# Reading a minibinder's interface with a CarD-like protein

The starting design is a 69-residue minibinder that lays its first strand alongside a strand of the target, a CarD-like/TRCF RNAP-interacting domain-containing protein from the Patescibacteria group. Every structure and binding effect here is a computational prediction, with no experimental measurement behind it.

Target sequence: MLDEILDLKKGDVIVRFGTVHKIFKVDQVELEDGKKDHIIHFQPVYKNRRNETLRLSIPVSNIDKTTIRLPVSKTVLREELKFLRQGEYQRTPFNRIKVKRIISTNEIHDVTKVLKTLWEEKRDEERNFTISKRNTFQLVMNRFEQETAYVLGLTLPEAKELITTALDVGWKRRPKDFKLNRAED

Starting binder: QSPELEELKKGPEAINLGEDKTIVFLSYEGDKITLKAVSKDGKTKTKVLDADIDFDELIDAIKELAKQV

Here is the predicted structure of the unmutated complex.
Amino acid sequence: MLDEILDLKKGDVIVRFGTVHKIFKVDQVELEDGKKDHIIHFQPVYKNRRNETLRLSIPVSNIDKTTIRLPVSKTVLREELKFLRQGEYQRTPFNRIKVKRIISTNEIHDVTKVLKTLWEEKRDEERNFTISKRNTFQLVMNRFEQETAYVLGLTLPEAKELITTALDVGWKRRPKDFKLNRAED
Amino acid sequence: QSPELEELKKGPEAINLGEDKTIVFLSYEGDKITLKAVSKDGKTKTKVLDADIDFDELIDAIKELAKQV
Repeated sequence: MLDEILDLKKGDVIVRFGTVHKIFKVDQVELEDGKKDHIIHFQPVYKNRRNETLRLSIPVSNIDKTTIRLPVSKTVLREELKFLRQGEYQRTPFNRIKVKRIISTNEIHDVTKVLKTLWEEKRDEERNFTISKRNTFQLVMNRFEQETAYVLGLTLPEAKELITTALDVGWKRRPKDFKLNRAED
Repeated sequence: QSPELEELKKGPEAINLGEDKTIVFLSYEGDKITLKAVSKDGKTKTKVLDADIDFDELIDAIKELAKQV
């Protein structure tokens, strides 16, 4: 992964802060000792009121200190959608510490596991879907829908519909006698 | 040497809000992010956040810190 990042150029797409960005400029810089470095400049692909004017930059030599990655392949993305459709999977209770780790790792399967867990908690009438859980759900949904839209060539609404449909299928396929104990926040 | 370049050599990421008055630098230590806003006239202000922040919340924090310089 990091070795592939050494070839980053204008027009390439990266995932930073869990969201999709496009490189619009690469500067070559020379240090006083003759060593070279490059600075990539990138901006969000999916614009909103908050991010419309943002421009981000980082030296290539510092990328490995971050969770920057390339978008996943179509195959990997479709495997994650298949995971969302499954009724059987290893369930773990929602945990704020795990959410902090997921945000920091930027790994797609960690995002879909949290999304699926929270979808089930949202649909369970016996559980309190707290503001904290709602905020986390929106965060992981936004992350997965952006990468889904980009990788599959869909609009954001089309990606959201595809994801929501997959989650609904998985909910219908869940074991009916499975009991989720209330987790402490 | 540009001030942005000199600061980037120390390892942070830079975020430009689309105005040329203030740049905000992000550096990481453990589970924390340190924001450093630097105005054109050299005024600085810092804030420490948890690294698990959502990108939109991070943008809001950056904009708020930039206003304080």

The backbones of binder A14 and N16 hydrogen-bond to target S57 and R55, while binder E13 forms a salt bridge with target R16. On one side, the binder's first helix rests against target V29, L31, I39 and P59. On the other, its second helix covers target F17, R50 and L54, and the preceding loop reaches target K100 and L139.

Each mutant is made from the best design so far and compared with it.

## L8F

What happens when L8, in the binder's first helix, becomes phenylalanine? Predicted binding is reduced. Like leucine, the ring lies against target I39 and P59, and the backbone still bonds to target N62. Binder K9 even gains a salt bridge to target E32, so the contacts leave the decline unexplained.

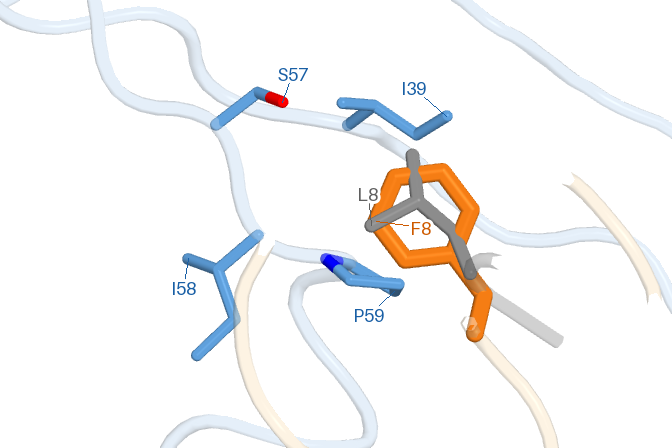
L8F near target I39, S57, I58 and P59, with the old side chain gray, the new one orange and target residues blue. In every panel, a dashed line is a polar contact in that particular model; the text follows the consensus of the predictions, so the two can differ.

## N16D

Does a negative charge suit the binder's first strand, opposite target R55? N16D is computed to be unfavorable. Aspartate keeps the backbone bond to R55 but loses asparagine's packing against it and forms no salt bridge. Binder G18 also loses its backbone bond to target T53, suggesting looser strand pairing.

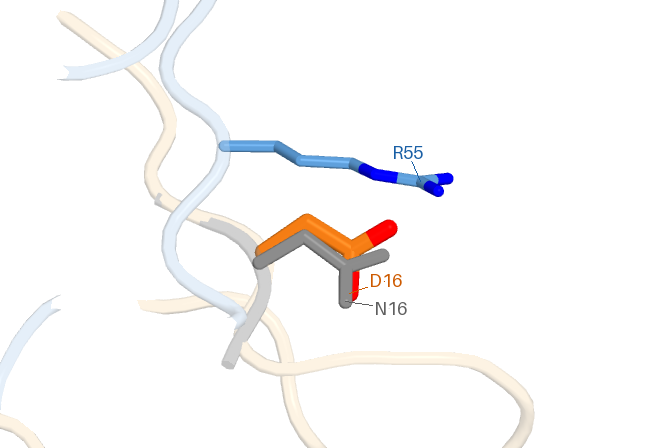
N16D beside target R55.

## N16D and D52Y

What if N16D comes with D52Y, in the loop before the binder's second helix? Predicted binding is improved, and both replacements carry forward. D16 now packs against target R55 and forms a salt bridge with it. Y52 touches target K100, as aspartate did, but offers a broader surface to lysine's hydrocarbon stem. Adding tyrosine turns the previous loss into a gain, although its effect without D16 is untested.

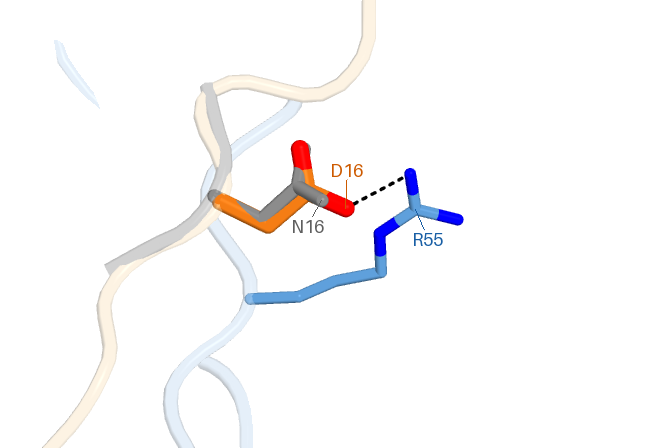
N16D, one of the paired replacements, beside target R55.

## L8F with D16 and Y52 present

How does L8F fare in this background? It is predicted to stabilize the complex, and F8 is kept. Leucine was packed against target I39, whereas the ring only grazes target L31 and S57. Binder K9 gains a backbone bond to target E32, perhaps reflecting a shifted helix. The same replacement can evidently have opposite effects in different backgrounds.

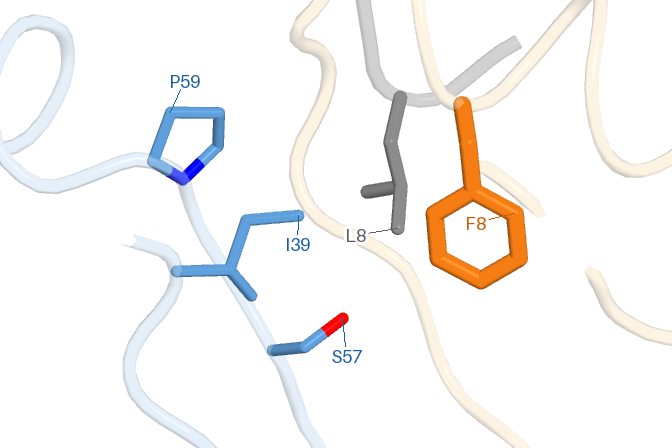
L8F near target I39, S57 and P59.

## Y28R and V38K

Can the binder's second and third strands take positive charges through Y28R and V38K? The pair reduces predicted binding. Y28's hydrogen bond to target R16 disappears, and neither new side chain makes a lasting target contact. Arginine near R16 may be repelled, but the two effects cannot be separated.

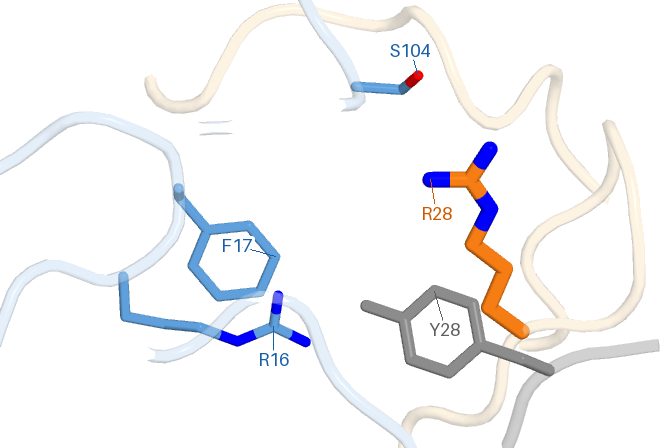
Y28R near target R16, F17 and S104.

## E13M

Could methionine stand in for E13 in the binder's first strand? Predicted binding falls sharply. Methionine preserves the contact with target I58 but cannot form glutamate's salt bridge to target R16. That charge pair probably helps anchor the strand.

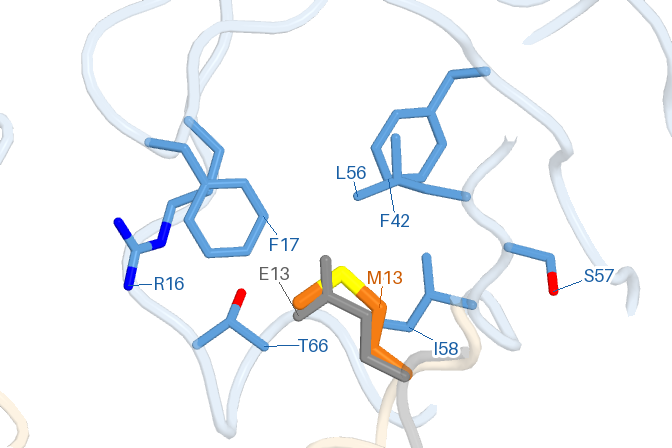
E13M among target R16, F17, F42, L56, S57, I58 and T66.

## F8L and A14L

What follows from restoring leucine with F8L while enlarging a strand residue with A14L? The combination is computed to be strongly unfavorable. L8 contacts target P59 and N62, and L14 retains the backbone bond to target S57. However, binder K9 and G11 lose their bonds to target E32 and N62, and binder E6 approaches the like-charged E32. These changes may account for the loss, though neither replacement can be singled out.

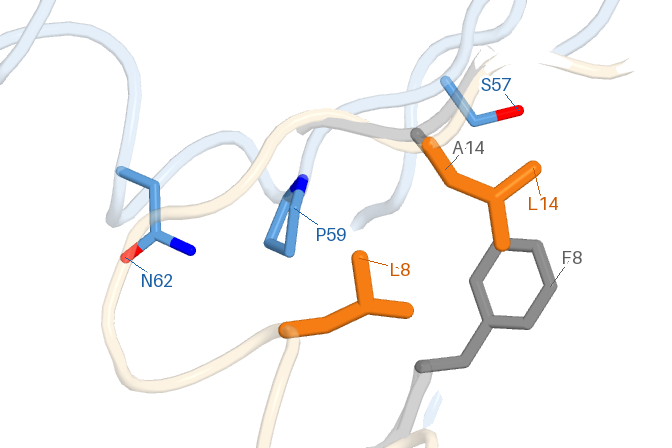
A14L and F8L near target S57, P59 and N62.

## K9R

Is arginine interchangeable with K9 in the binder's first helix? K9R is predicted to destabilize the complex. Lysine lies against target L31 and E32, with a backbone bond to the latter, while arginine merely brushes E32. Preserving charge does not preserve fit.

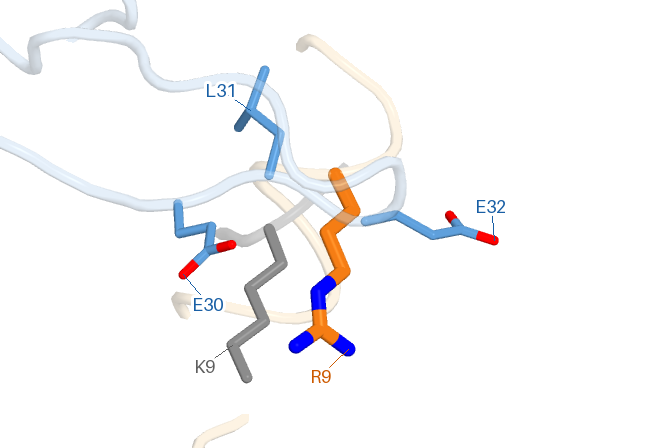
K9R beside target E30, L31 and E32.

## K9I

Would hydrophobic isoleucine suit this spot beside target L31? K9I lowers predicted binding. It keeps none of lysine's contacts, and binder E6 again comes close to target E32. Together with K9R, this suggests that lysine's slender, flexible chain fits especially well.

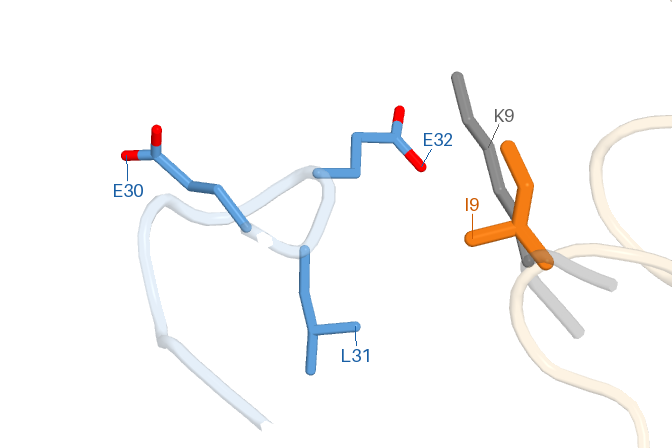
K9I beside target E30, L31 and E32.

## P12A

What does P12A do in the loop leading into the binder's first strand? The change is computed to be favorable and joins the best design so far. Proline only skims target S57 and P59. With alanine, the backbone hydrogen-bonds to target N62, replacing a bond from binder G11. Binder F8 also gains contacts with P59 and N62, although binder K9 loses its bond to target E32. Removing proline frees a backbone NH and relaxes the loop, plausibly allowing a better fit.

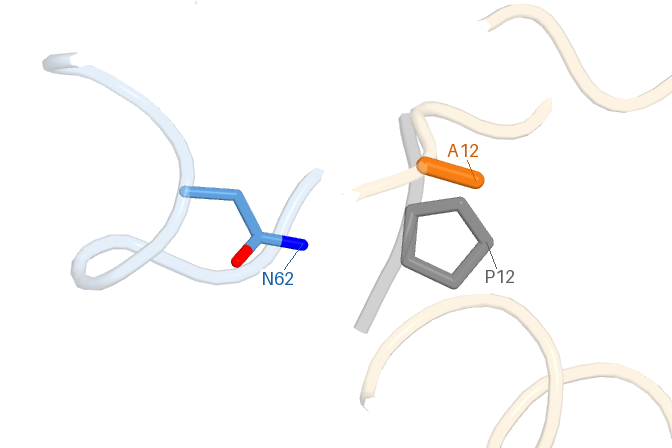
P12A beside target N62.

## K63R

Does K63R matter in the binder's second helix? Predicted binding is essentially unchanged, so lysine stays. Both side chains hydrogen-bond to the backbone of target R50, and either long donor appears adequate.

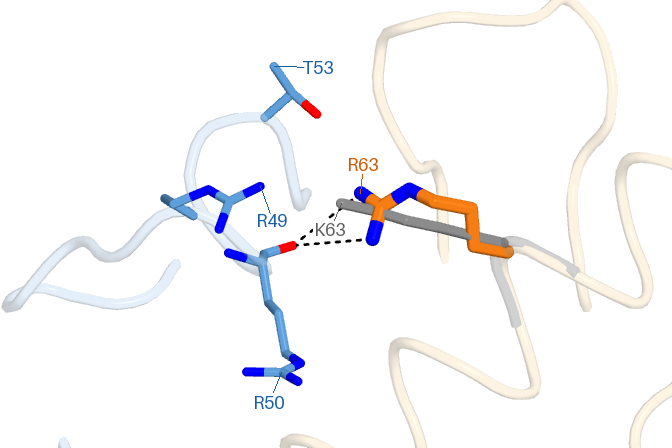
K63R near target R49, R50 and T53.

## A14L and I15V

How does the binder's first strand respond to A14L together with I15V? Predicted binding stays about the same, and neither is adopted. L14 maintains the backbone bond to target S57, and valine touches target L54 and L56 just as isoleucine does. Leucine at binder position 14 is therefore tolerated in at least this setting.

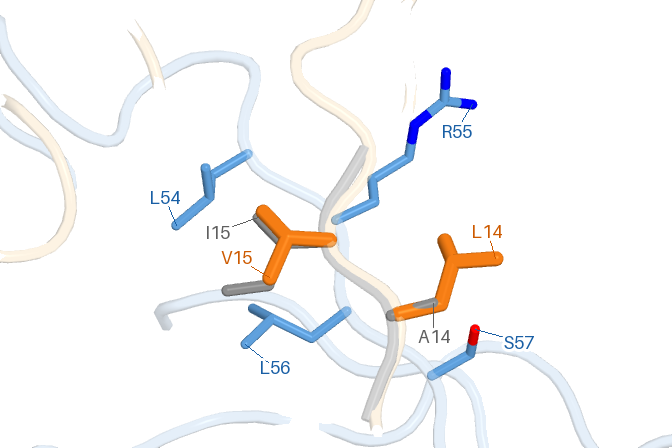
I15V and A14L along target L54, R55, L56 and S57.

## A14D

Can that position carry a charge? A14D is predicted to destabilize the complex severely. The backbone bond to target S57 survives, but binder F8 loses its contacts with target I39, P59 and N62. Aspartate gains no charged partner and may dislodge the neighboring helix.

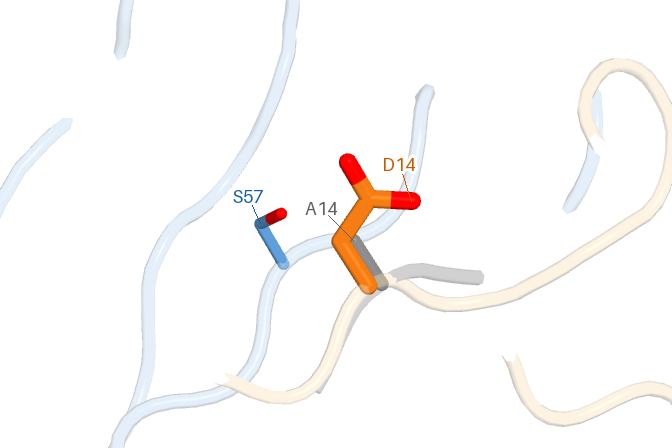
A14D beside target S57.

## I59T

What about a smaller, polar residue in the binder's second helix? I59T is computed to be unfavorable. Isoleucine covers target R50, N51 and L54, while threonine reaches only R50 and L54. Binder D60 also stops packing against R50. This patch seems to prefer the larger nonpolar side chain.

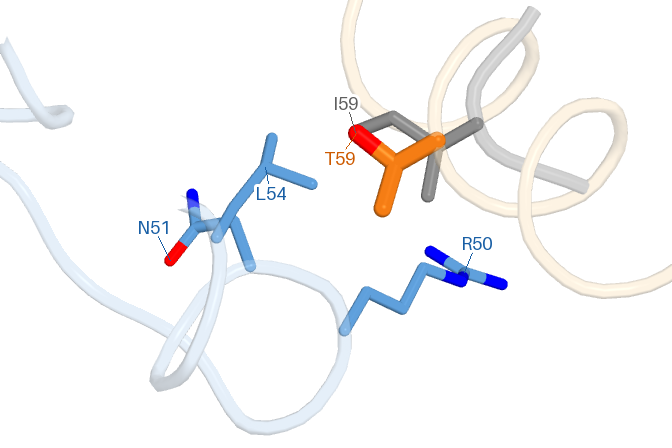
I59T near target R50, N51 and L54.

## K9R and E13M

How do K9R and E13M behave together in the current background? Predicted binding is reduced. R9 bonds to the backbone of target L31 and touches target E32. M13 nestles among target F17, F42, L56 and I58, but the salt bridge to target R16 is gone. The extra hydrophobic contact apparently cannot offset what the pair gives up.

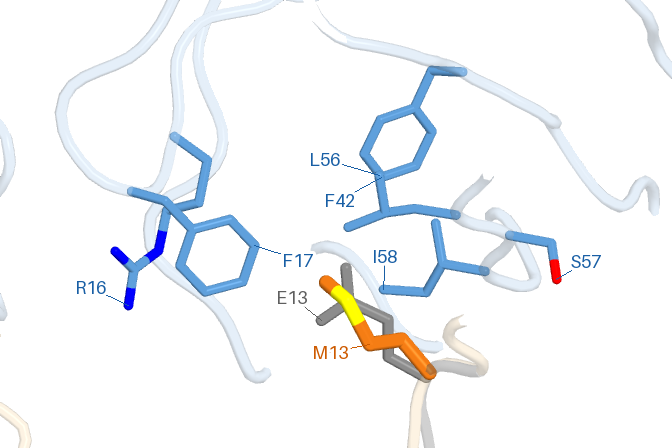
E13M among target R16, F17, F42, L56, S57 and I58.

## A14V

Does valine, common in strands, suit binder position 14? A14V weakens predicted binding. As with aspartate, the bond to target S57 remains while binder F8 loses target I39, P59 and N62. Since leucine was tolerated alongside I15V, size alone is an unlikely cause; branching near the backbone may contribute.

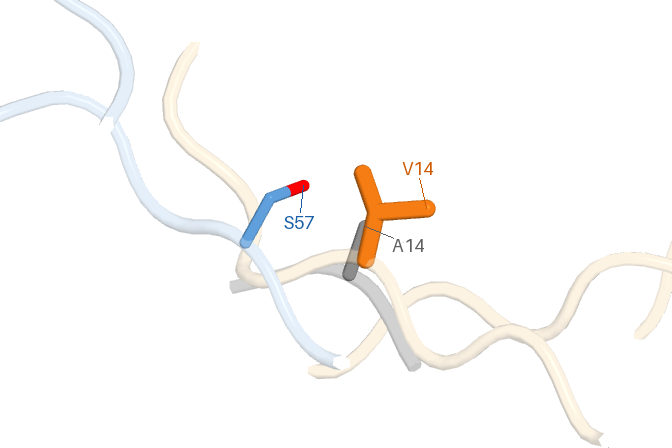
A14V beside target S57.

## The resulting design

The best design overall carries L8F, P12A, N16D and D52Y. Its predicted binding is far better than that of the start, and its interface is modelled with confidence.

Final binder: QSPELEEFKKGAEAIDLGEDKTIVFLSYEGDKITLKAVSKDGKTKTKVLDAYIDFDELIDAIKELAKQV

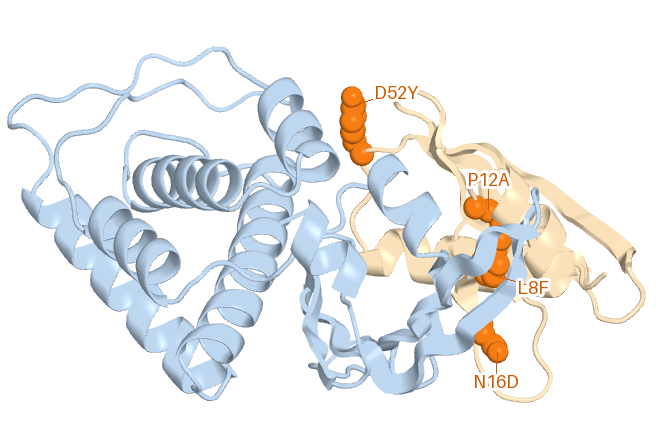
The final complex, with the target pale blue, the binder pale orange and side chains that differ from the start as orange spheres.

## What this target wants

The predictions favor a binder strand paired with target R55 and S57. Binder position 13 prefers glutamate facing target R16, position 14 is safest as alanine, and position 15 suits a nonpolar side chain against target L54 and L56. Aspartate at 16 is favored in company with tyrosine at 52, which lies on target K100 and S104.

In the binder's first helix and loop, they favor phenylalanine at 8 once D16 and Y52 are present, lysine at 9 against target L31, and alanine at 12 bonding through its backbone to target N62. In the second helix, F55 and L58 cover target F17, D60 pairs with target R50, position 59 prefers isoleucine to threonine, and 63 accepts lysine or arginine.

The predictions argue most strongly against methionine alone at binder position 13, aspartate at 14, and F8L combined with A14L. They also disfavor valine at 14, arginine or isoleucine at 9, and the Y28R and V38K pair.